# An antibody Fv against a CENP-V/GFA domain protein

The target was a CENP-V/GFA domain-containing protein from Alphaproteobacteria, possibly a single domain of a longer chain. The binding site lay across several of its strands and the adjoining loops.

Target sequence: MSRDAIRNAQCSCGQFRLTVRGDPEWVNMCNCYDCQRRSGSAFHIAGFFREEQVLENEGDRTLYRRPTNEGRTLDLEFCPVCGVSLLFRVKLRPGMVAIHAGCFADRDFPAPDKIWFAHRAHPWVVLPPGENMTPPPE

Starting Fv: VH: EVQLQQSGPELVKPGASVKISCKASGYTFTDYRINWVKQSPEKSLEWIGEMIPRIGKATYNQNFKAKATLTVDQSSSTAYMQLKSLTSEDSAVYYCARPLNPNGKPLALGMEVWGTGTTVTVSS VL: DIQMTQSPASLSASVGATVTITCRTSENVKILVAWYQQRQGKSPQLLVYAADFLADGVPSRFSGSGSGTQYSLKINSLQSEDVARYYCQHLKKRPYTFGGGTQLEIK

Co-folded model of the target and the binder:
Amino acid sequence: MSRDAIRNAQCSCGQFRLTVRGDPEWVNMCNCYDCQRRSGSAFHIAGFFREEQVLENEGDRTLYRRPTNEGRTLDLEFCPVCGVSLLFRVKLRPGMVAIHAGCFADRDFPAPDKIWFAHRAHPWVVLPPGENMTPPPE
Amino acid sequence: EVQLQQSGPELVKPGASVKISCKASGYTFTDYRINWVKQSPEKSLEWIGEMIPRIGKATYNQNFKAKATLTVDQSSSTAYMQLKSLTSEDSAVYYCARPLNPNGKPLALGMEVWGTGTTVTVSS
Amino acid sequence: DIQMTQSPASLSASVGATVTITCRTSENVKILVAWYQQRQGKSPQLLVYAADFLADGVPSRFSGSGSGTQYSLKINSLQSEDVARYYCQHLKKRPYTFGGGTQLEIK
């Protein structure tokens, strides 16, 4: 018998959605310039879930693959109707799906516990408490 | 109070069409999908389809694609279902329904709010 | 389409009894099952969602359970107001089909 929270993440128009059980394994806040550009925000926050936590994944989506030189291929999925990017998968993290925290629209969603590229954050951004991660070598 | 108020009973002749309304109140209409359900005289429930009001997108049970058309009017917070080419098999109670919201977030895990029901009787 | 085989079609039990209604699904629905109560002349009311979560305002004598392809609704300490028709529904993938229903009566 499960007592875990049931969470809904969706695009703005609601046609692309995920239903997950439980909390993410961890939550990243990334301040790198690519994450700033691709989110259109001062930073990007995503919760990482195991695939087996996903109860429902439905709706039309467009796949955008961002290549990397080091096997860190990022496969983003976004709503073709409203444009919202909902989730991504990282090749080096098989069995995980990262869901954009904002798509839950839930102020009780867990706070970031891993902070990436803190030195690239806007000076007016107050970083949440969390482990400052060592960026990969350039 | 969250309510789904449906239009009143319809007595119609075979071959006619009917349009059932479902007026939502007490919540933000465009935040939730609206489902439609048929309850036939055999007391069986059948899922007809689902409407996303913000974008006017409907998804249908294949068995109802030729029978039902789902639409919305966002300005009046009203969902509609039109049934065409009516036969005696279409005589039923029809419900609209909205999914549950346990934490202020819509979850497609069950229908929490049901409309008042609209009885359609197709005379032979 | 996912078939929902609900049993029994009807049952009769005394006040205070414990009753169980079951639904078997033709494929794994990953706990995405809801249960409804419909009293005569009324709209359905949600009792249980996600197999075992009790909807707000539903008495604790109702409980749901199950996983995979088999799900159950249990009513402890049956009361006269529990006379109704009960339905399961899956919400795994469209179409979201219902079980055939169970009519509960008091002896």
């Amino acid at each position: 018998m499960s007592r875990d929270a049931i969470r809904n993440a969706q695009c703005s128009c609601g046609q692309f959605r995920l239903t997950v059980r439980g909390d993410p394994e961890w939550v990243n806040m990334c301040n790198c310039y690519d994450c700033q550009r691709r989110s259109g925000s001062a930073f990007h926050i995503a919760g990482f879930f195991r695939e087996e936590q996903v109860l429902e994944n439905e709706g039309d989506r467009t796949l955008y693959r961002r290549p990397t030189n080091e096997g860190r291929t990022l496969d983003l999925e976004f709503c073709p109707v409203c444009g919202v990017s909902l989730l991504f998968r990282v090749k080096l993290r098989p069995g995980m799906v990262a869901i954009h925290a904002g798509c839950f629209a839930d102020r009780d969603f867990p706070a970031p516990d891993k902070i990436w590229f803190a030195h690239r954050a806007h000076p007016w951004v107050v970083l949440p408490p969390g482990e400052n991660m060592t960026p990969p070598p350039e | 109070e969250v309510q789904l108020q449906q239009s009143g009973p319809e007595l119609v002749k075979p071959g006619a069409s009917v349009k059932i309304s479902c007026k939502a109140s007490g919540y933000t209409f465009t935040d939730y999908r609206i489902n439609w359900v048929k309850q036939s005289p055999e007391k069986s429930l059948e899922w007809i389809g689902e409407m996303i009001p913000r974008i006017g997108k409907a998804t249908y049970n294949q068995n109802f694609k030729a029978k039902a058309t789902l639409t919305v009017d966002q300005s009046s917070s009203t969902a509609y279902m039109q049934l065409k080419s009516l036969t005696s098999e279409d005589s039923a109670v029809y419900y609209c329904a909205r999914p549950l919201n346990p934490n202020g977030k819509p979850l497609a895990l069950g229908m929490e709010v049901w409309g008042t029901g609209t009885t359609v009787t197709v005379s032979s | 389409d996912i078939q929902m085989t609900q049993s029994p079609a009807s049952l009769s039990a005394s006040v205070g009894a414990t009753v169980t209604i079951t639904c078997r699904t033709s494929e794994n629905v990953k706990i995405l099952v809801a249960w409804y109560q419909q009293r005569q002349g009324k709209s359905p009311q949600l009792l249980v969602y996600a197999a075992d979560f009790l909807a707000d305002g539903v008495p604790s004598r109702f409980s749901g359970s199950g996983s995979g392809t088999q799900y159950s609704l249990k009513i402890n300490s049956l009361q006269s107001e529990d006379v109704a028709r009960y339905y399961c529904q899956h919400l795994k993938k469209r179409p979201y089909t219902f079980g055939g229903g169970t009519q509960l009566e008091i002896k």

Target residues in the site included Ile6 and Asn8 near the N-terminus, the stretch from Ser12 to Arg21, and a strand carrying Leu55, Glu56 and Glu58. Numbering runs sequentially along each chain and follows no antibody scheme.

All structures and binding outcomes here were computed, and none came from an assay. Each mutant was built on the best design up to that point, called the template, and compared with it.

## In and around the CDR3 loops

The first mutant changed light-chain lysine 92 to phenylalanine, and the computed result was strongly negative for binding. This CDR-L3 lysine had only grazed target Leu55 and Glu56, yet with phenylalanine the Fv could not be placed reliably on the target. A rigid ring may have fitted poorly where a flexible, positive side chain lay near an acid. The starting design remained the template.

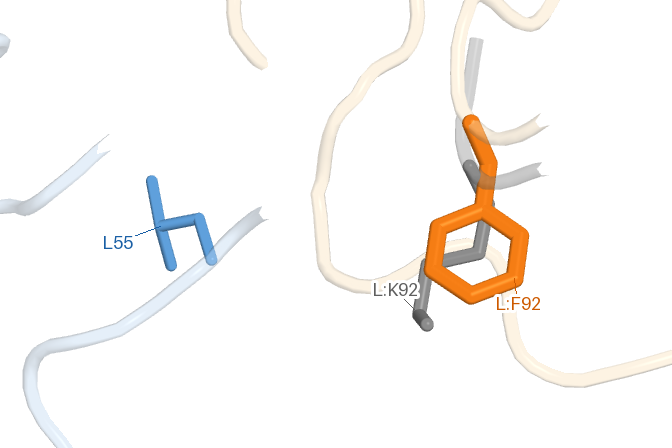
Light-chain lysine 92 to phenylalanine near target Leu55, with the old side chain in gray, the new one in orange and target residues in blue. Dashes in these pictures mark polar contacts in a single prediction; some don't hold up in repeat predictions, and the text doesn't count them.

According to the structural model, heavy-chain proline 106 to isoleucine greatly decreased binding. The backbone of this CDR-H3 proline had formed a hydrogen bond with target Asn8, whereas the mutant had no trustworthy binding mode. Proline restricts the backbone, so it may have held the loop in a shape that isoleucine could not maintain. The proline stayed.

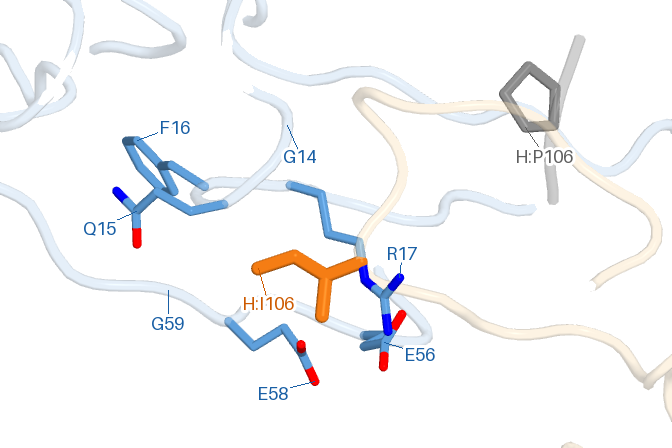
Heavy-chain proline 106 to isoleucine, shown with target Gly14 through Arg17, Glu56, Glu58 and Gly59.

Our model estimated that heavy-chain alanine 108 to asparagine boosted binding. Alanine had scarcely reached target Arg17, while the larger asparagine packed against it. A neutral amide plausibly suited a spot flanked by the target's basic Arg17 and acidic Glu56. The gain came even though heavy-chain Arg33 stopped packing on target Arg17 and heavy-chain Leu107 on target Asn8. This mutant became the template.

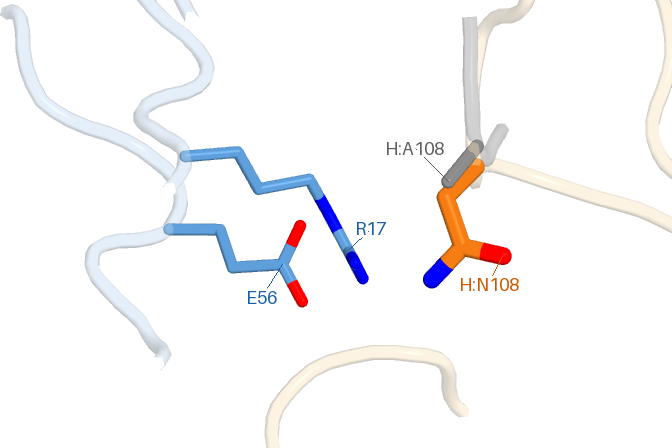
Heavy-chain alanine 108 to asparagine beside target Arg17 and Glu56.

Introduced together, heavy-chain lysine 105 to tyrosine and light-chain aspartate 52 to glutamate severely compromised the predicted affinity. The lysine had lain against target Ala105 and Asp106, with a hydrogen bond to the backbone of the former and a salt bridge to the latter. The aspartate, in CDR-L2, had bonded to target Arg3 through its own backbone. No credible pose emerged for the mutant. Tyrosine could not have kept the salt bridge, but neither substitution was tried alone, so the cause remained open. Both were dropped.

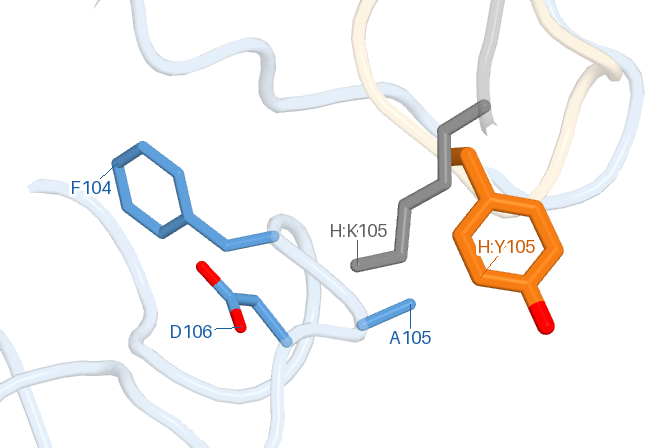
Heavy-chain lysine 105 to tyrosine near target Phe104, Ala105 and Asp106.

## The target's N-terminal edge and the Leu55 strand

Owing to light-chain phenylalanine 53 to arginine, the modelled complex strengthened. The CDR-L2 phenylalanine had rested on target Arg3 and Ile6. Arginine kept both contacts and added a hydrogen bond to the backbone of target Asp4, while heavy-chain Leu107 traded its packing on target Ile6 for packing on Asn8.

Arginine has a greasy stem and a tip that donates hydrogen bonds, which probably suited this partly hydrophobic, partly polar edge well enough to offset the like charge of target Arg3. The substitution was carried forward.

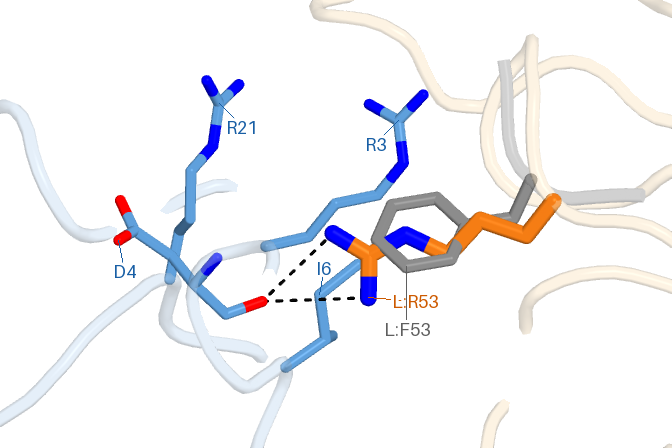
Light-chain phenylalanine 53 to arginine among target Arg3, Asp4, Ile6 and Arg21.

Once the light chain acquired both lysine 92 to arginine and arginine 94 to lysine, the complex was expected to be more stable. Light-chain position 92 still only brushed target Leu55 and Glu56. At position 94, arginine had formed a salt bridge with target Glu58 but had also sat close to the like-charged target Arg17. Lysine kept the bridge, packed on Glu58 and no longer showed that close approach. Heavy-chain Glu50 also gained a salt bridge to target Arg17.

Less crowding of positive charge was a plausible explanation, although this mutant could not separate the two substitutions. Both entered the template.

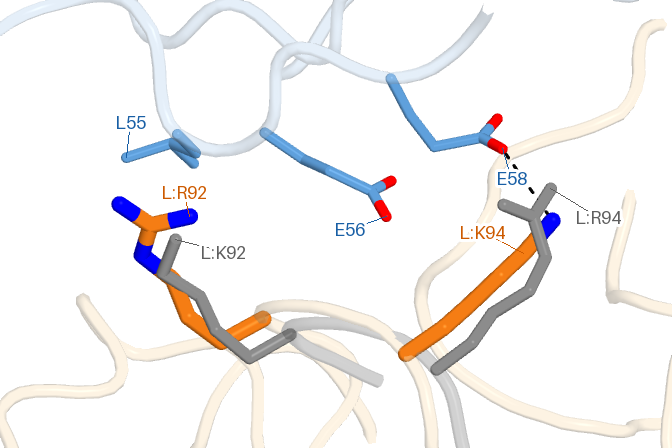
Light-chain arginine 94 to lysine and lysine 92 to arginine along target Leu55, Glu56 and Glu58.

Heavy-chain asparagine 108 to aspartate, computed against the template, was negative for binding. By then the asparagine was both packing on target Arg17 and hydrogen bonding to target Glu56. Aspartate kept the packing and added a salt bridge to Arg17 and a backbone hydrogen bond to target Asn8, but it lost the bond to Glu56.

Elsewhere, heavy-chain Glu50 lost its bridge to target Arg17, light-chain Lys30 its hydrogen bond to the target Val54 backbone, and light-chain Lys94 its packing on target Glu58. The new carboxylate may simply have taken Arg17 from another partner while placing a negative charge near Glu56. Asparagine was retained.

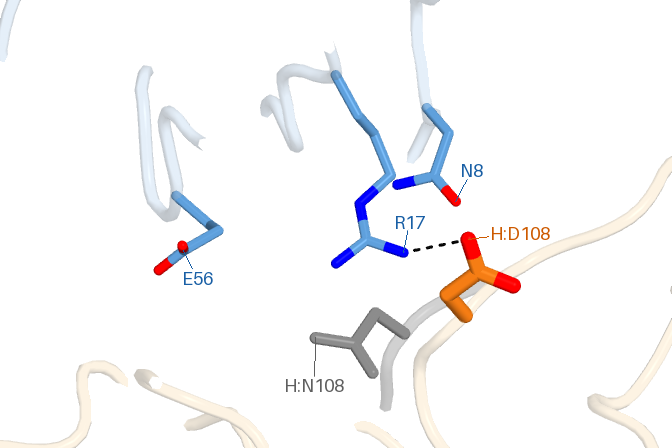
Heavy-chain asparagine 108 to aspartate with target Asn8, Arg17 and Glu56.

In the structural model, light-chain leucine 32 to tyrosine sharply decreased binding. The CDR-L1 leucine had made a hydrophobic contact with target Leu55, and with tyrosine the model found no dependable arrangement of the complex. The longer, hydroxyl-bearing ring was probably too bulky for that space, and the template kept its leucine.

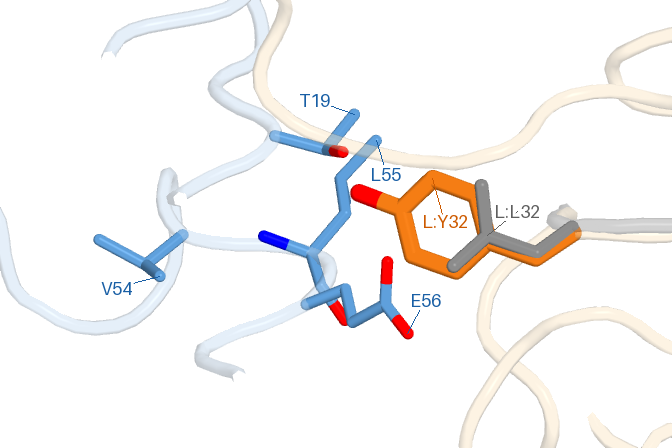
Light-chain leucine 32 to tyrosine near target Thr19, Val54, Leu55 and Glu56.

## The target stretch from Ser12 to Arg21

Our model estimated that heavy-chain arginine 54 to lysine did not appreciably change binding. Both side chains at this CDR-H2 position donated a hydrogen bond to the backbone of target Ser12. Lysine also lay against target Cys13, while light-chain Lys94 lost its packing on target Glu58. Either long donor apparently served, and the template was left unchanged.

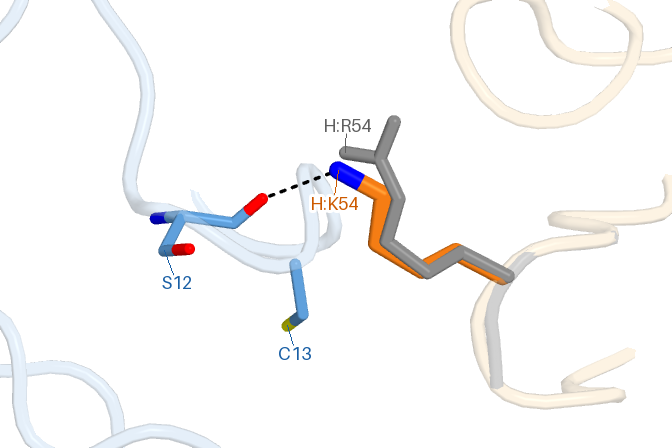
Heavy-chain arginine 54 to lysine next to target Ser12 and Cys13.

Introduced into the binder as a pair, heavy-chain arginine 33 to serine and light-chain arginine 53 to valine gave a predicted affinity that was badly compromised. Heavy-chain Arg33, in CDR-H1, had hydrogen bonded to the backbone of target Gly14 and Gln15, packed on Arg17 despite their like charges, and formed a salt bridge with Glu58. Light-chain Arg53 had engaged target Asp4 and Ile6. Neither short replacement kept a stable contact.

Heavy-chain Ile52 also came off target Gln15, heavy-chain Leu107 came off target Arg7, and light-chain Lys94 ended up near the like-charged target Arg17. Loss of reach at two separate points probably explained the drop, though the share of each was unknown. Both arginines stayed.

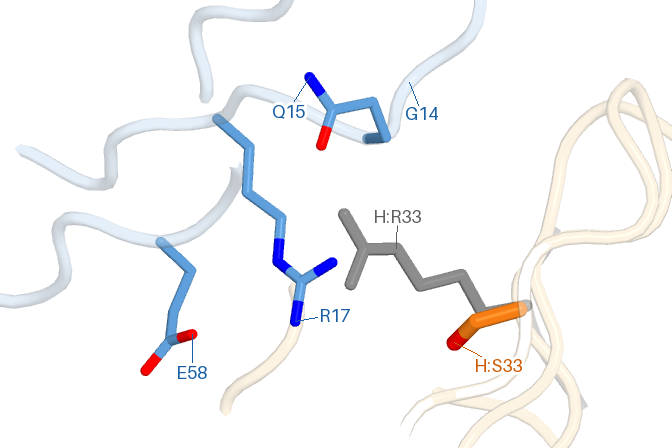
Heavy-chain arginine 33 to serine facing target Gly14, Gln15, Arg17 and Glu58.

With light-chain isoleucine 31 to threonine and light-chain leucine 91 to isoleucine, the modelled complex weakened. Light-chain Ile31 had packed on target Arg21 and Leu55, whereas threonine offered only a hydrogen bond to Arg21. Position 91 made marginal contact with target Glu56 before and after. In the heavy chain, Leu107 lost its packing on target Arg7 and Asn8, and Asn108 its bond to target Glu56. Trading hydrophobic cover for a polar contact may have been costly, but the new branching at position 91 could also have disturbed the loops. Neither substitution was kept.

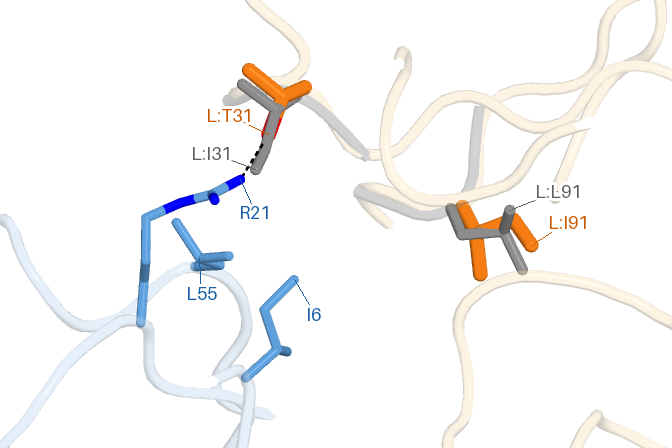
Light-chain isoleucine 31 to threonine and leucine 91 to isoleucine, shown with target Ile6, Arg21 and Leu55.

When the binder acquired heavy-chain glutamate 50 to glutamine, the complex was predicted to be about as stable as before. The CDR-H2 glutamate had formed a salt bridge with target Arg17 while lying near the like-charged target Glu58. Glutamine made only slight contact with Arg17, and light-chain Lys94 again stopped packing on Glu58. The lost attraction and the relieved repulsion may have roughly cancelled. The template kept its glutamate.

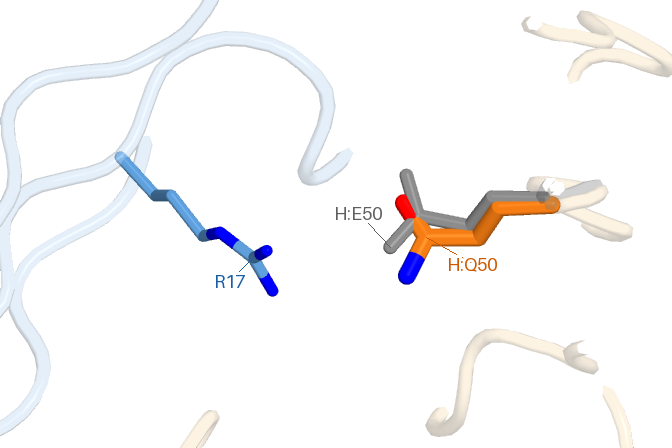
Heavy-chain glutamate 50 to glutamine beside target Arg17.

## Light-chain positions near target Leu55 and Ile6

Computed against the template, reverting light-chain arginine 92 to lysine was essentially flat for binding. Both residues only skimmed target Leu55 and Glu56, and the loss of light-chain Lys94 packing on target Glu58 had little apparent cost. This mutant isolated light-chain arginine 94 to lysine as the likely source of the earlier paired gain. Arginine remained at position 92.

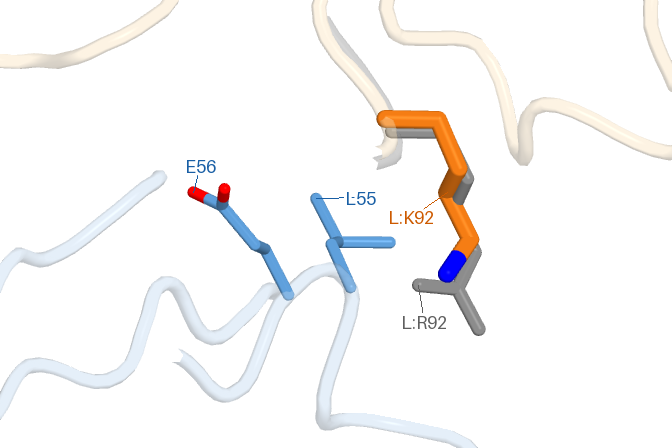
Light-chain arginine 92 to lysine near target Leu55 and Glu56.

According to the structural model, light-chain alanine 50 to leucine decreased binding by a wide margin. The CDR-L2 alanine had hardly reached target Ile6. Leucine packed against it, but light-chain Ile31 lost its contact with target Arg21. That exchange did not explain so large a drop, although the added bulk may have crowded neighboring loops. Alanine was kept.

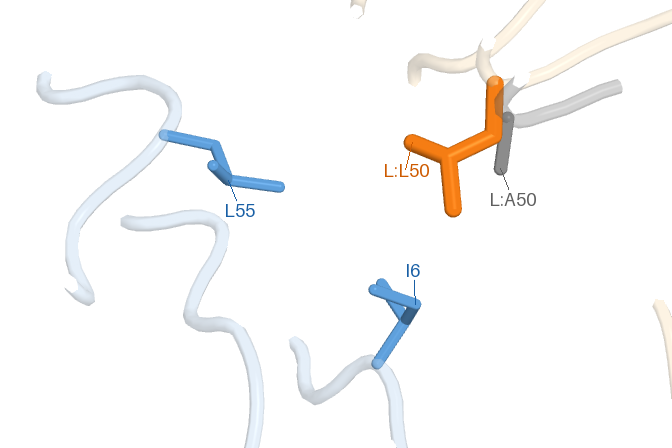
Light-chain alanine 50 to leucine with target Ile6 and Leu55.

## The interface as a whole

The best design carried heavy-chain alanine 108 to asparagine, along with light-chain phenylalanine 53 to arginine, lysine 92 to arginine and arginine 94 to lysine. Its predicted binding was far better than that of the starting Fv, and its interface was modelled with confidence.

Final Fv: VH: EVQLQQSGPELVKPGASVKISCKASGYTFTDYRINWVKQSPEKSLEWIGEMIPRIGKATYNQNFKAKATLTVDQSSSTAYMQLKSLTSEDSAVYYCARPLNPNGKPLNLGMEVWGTGTTVTVSS VL: DIQMTQSPASLSASVGATVTITCRTSENVKILVAWYQQRQGKSPQLLVYAADRLADGVPSRFSGSGSGTQYSLKINSLQSEDVARYYCQHLRKKPYTFGGGTQLEIK

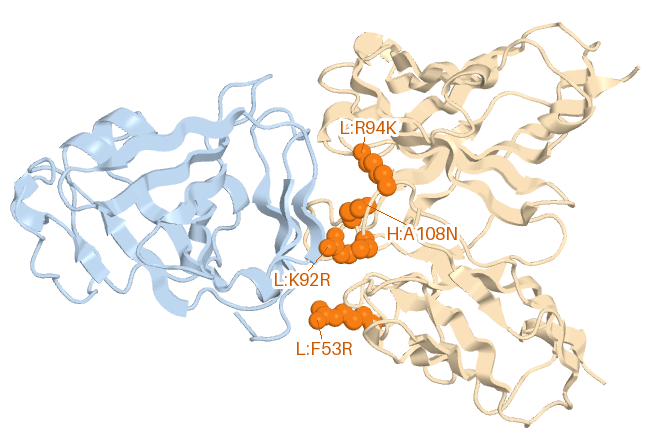
The whole final complex, with the target in pale blue, the binder in pale orange and side chains that differ from the start as orange spheres.

Around the target's Arg17, Glu56 and Glu58, the predictions favored a neutral amide at heavy-chain 108 and lysine at light-chain 94. Heavy-chain Arg33 was richly connected there, though it was never replaced alone. Toward the target backbone, they favored long hydrogen-bond donors: arginine at light-chain 53, and arginine or lysine at heavy-chain 54. Target Leu55 was best covered by the aliphatic light-chain Ile31 and Leu32. Light-chain 92 accepted lysine or arginine, and heavy-chain 50 accepted glutamate or glutamine.

The predictions argued against aromatic rings at light-chain 32 and 92, extra bulk at light-chain 50, an acid at heavy-chain 108 and isoleucine in place of heavy-chain Pro106. On this closely spaced mix of charges, they favored side chains that suited all their neighbors over those that merely added a salt bridge or a packing contact.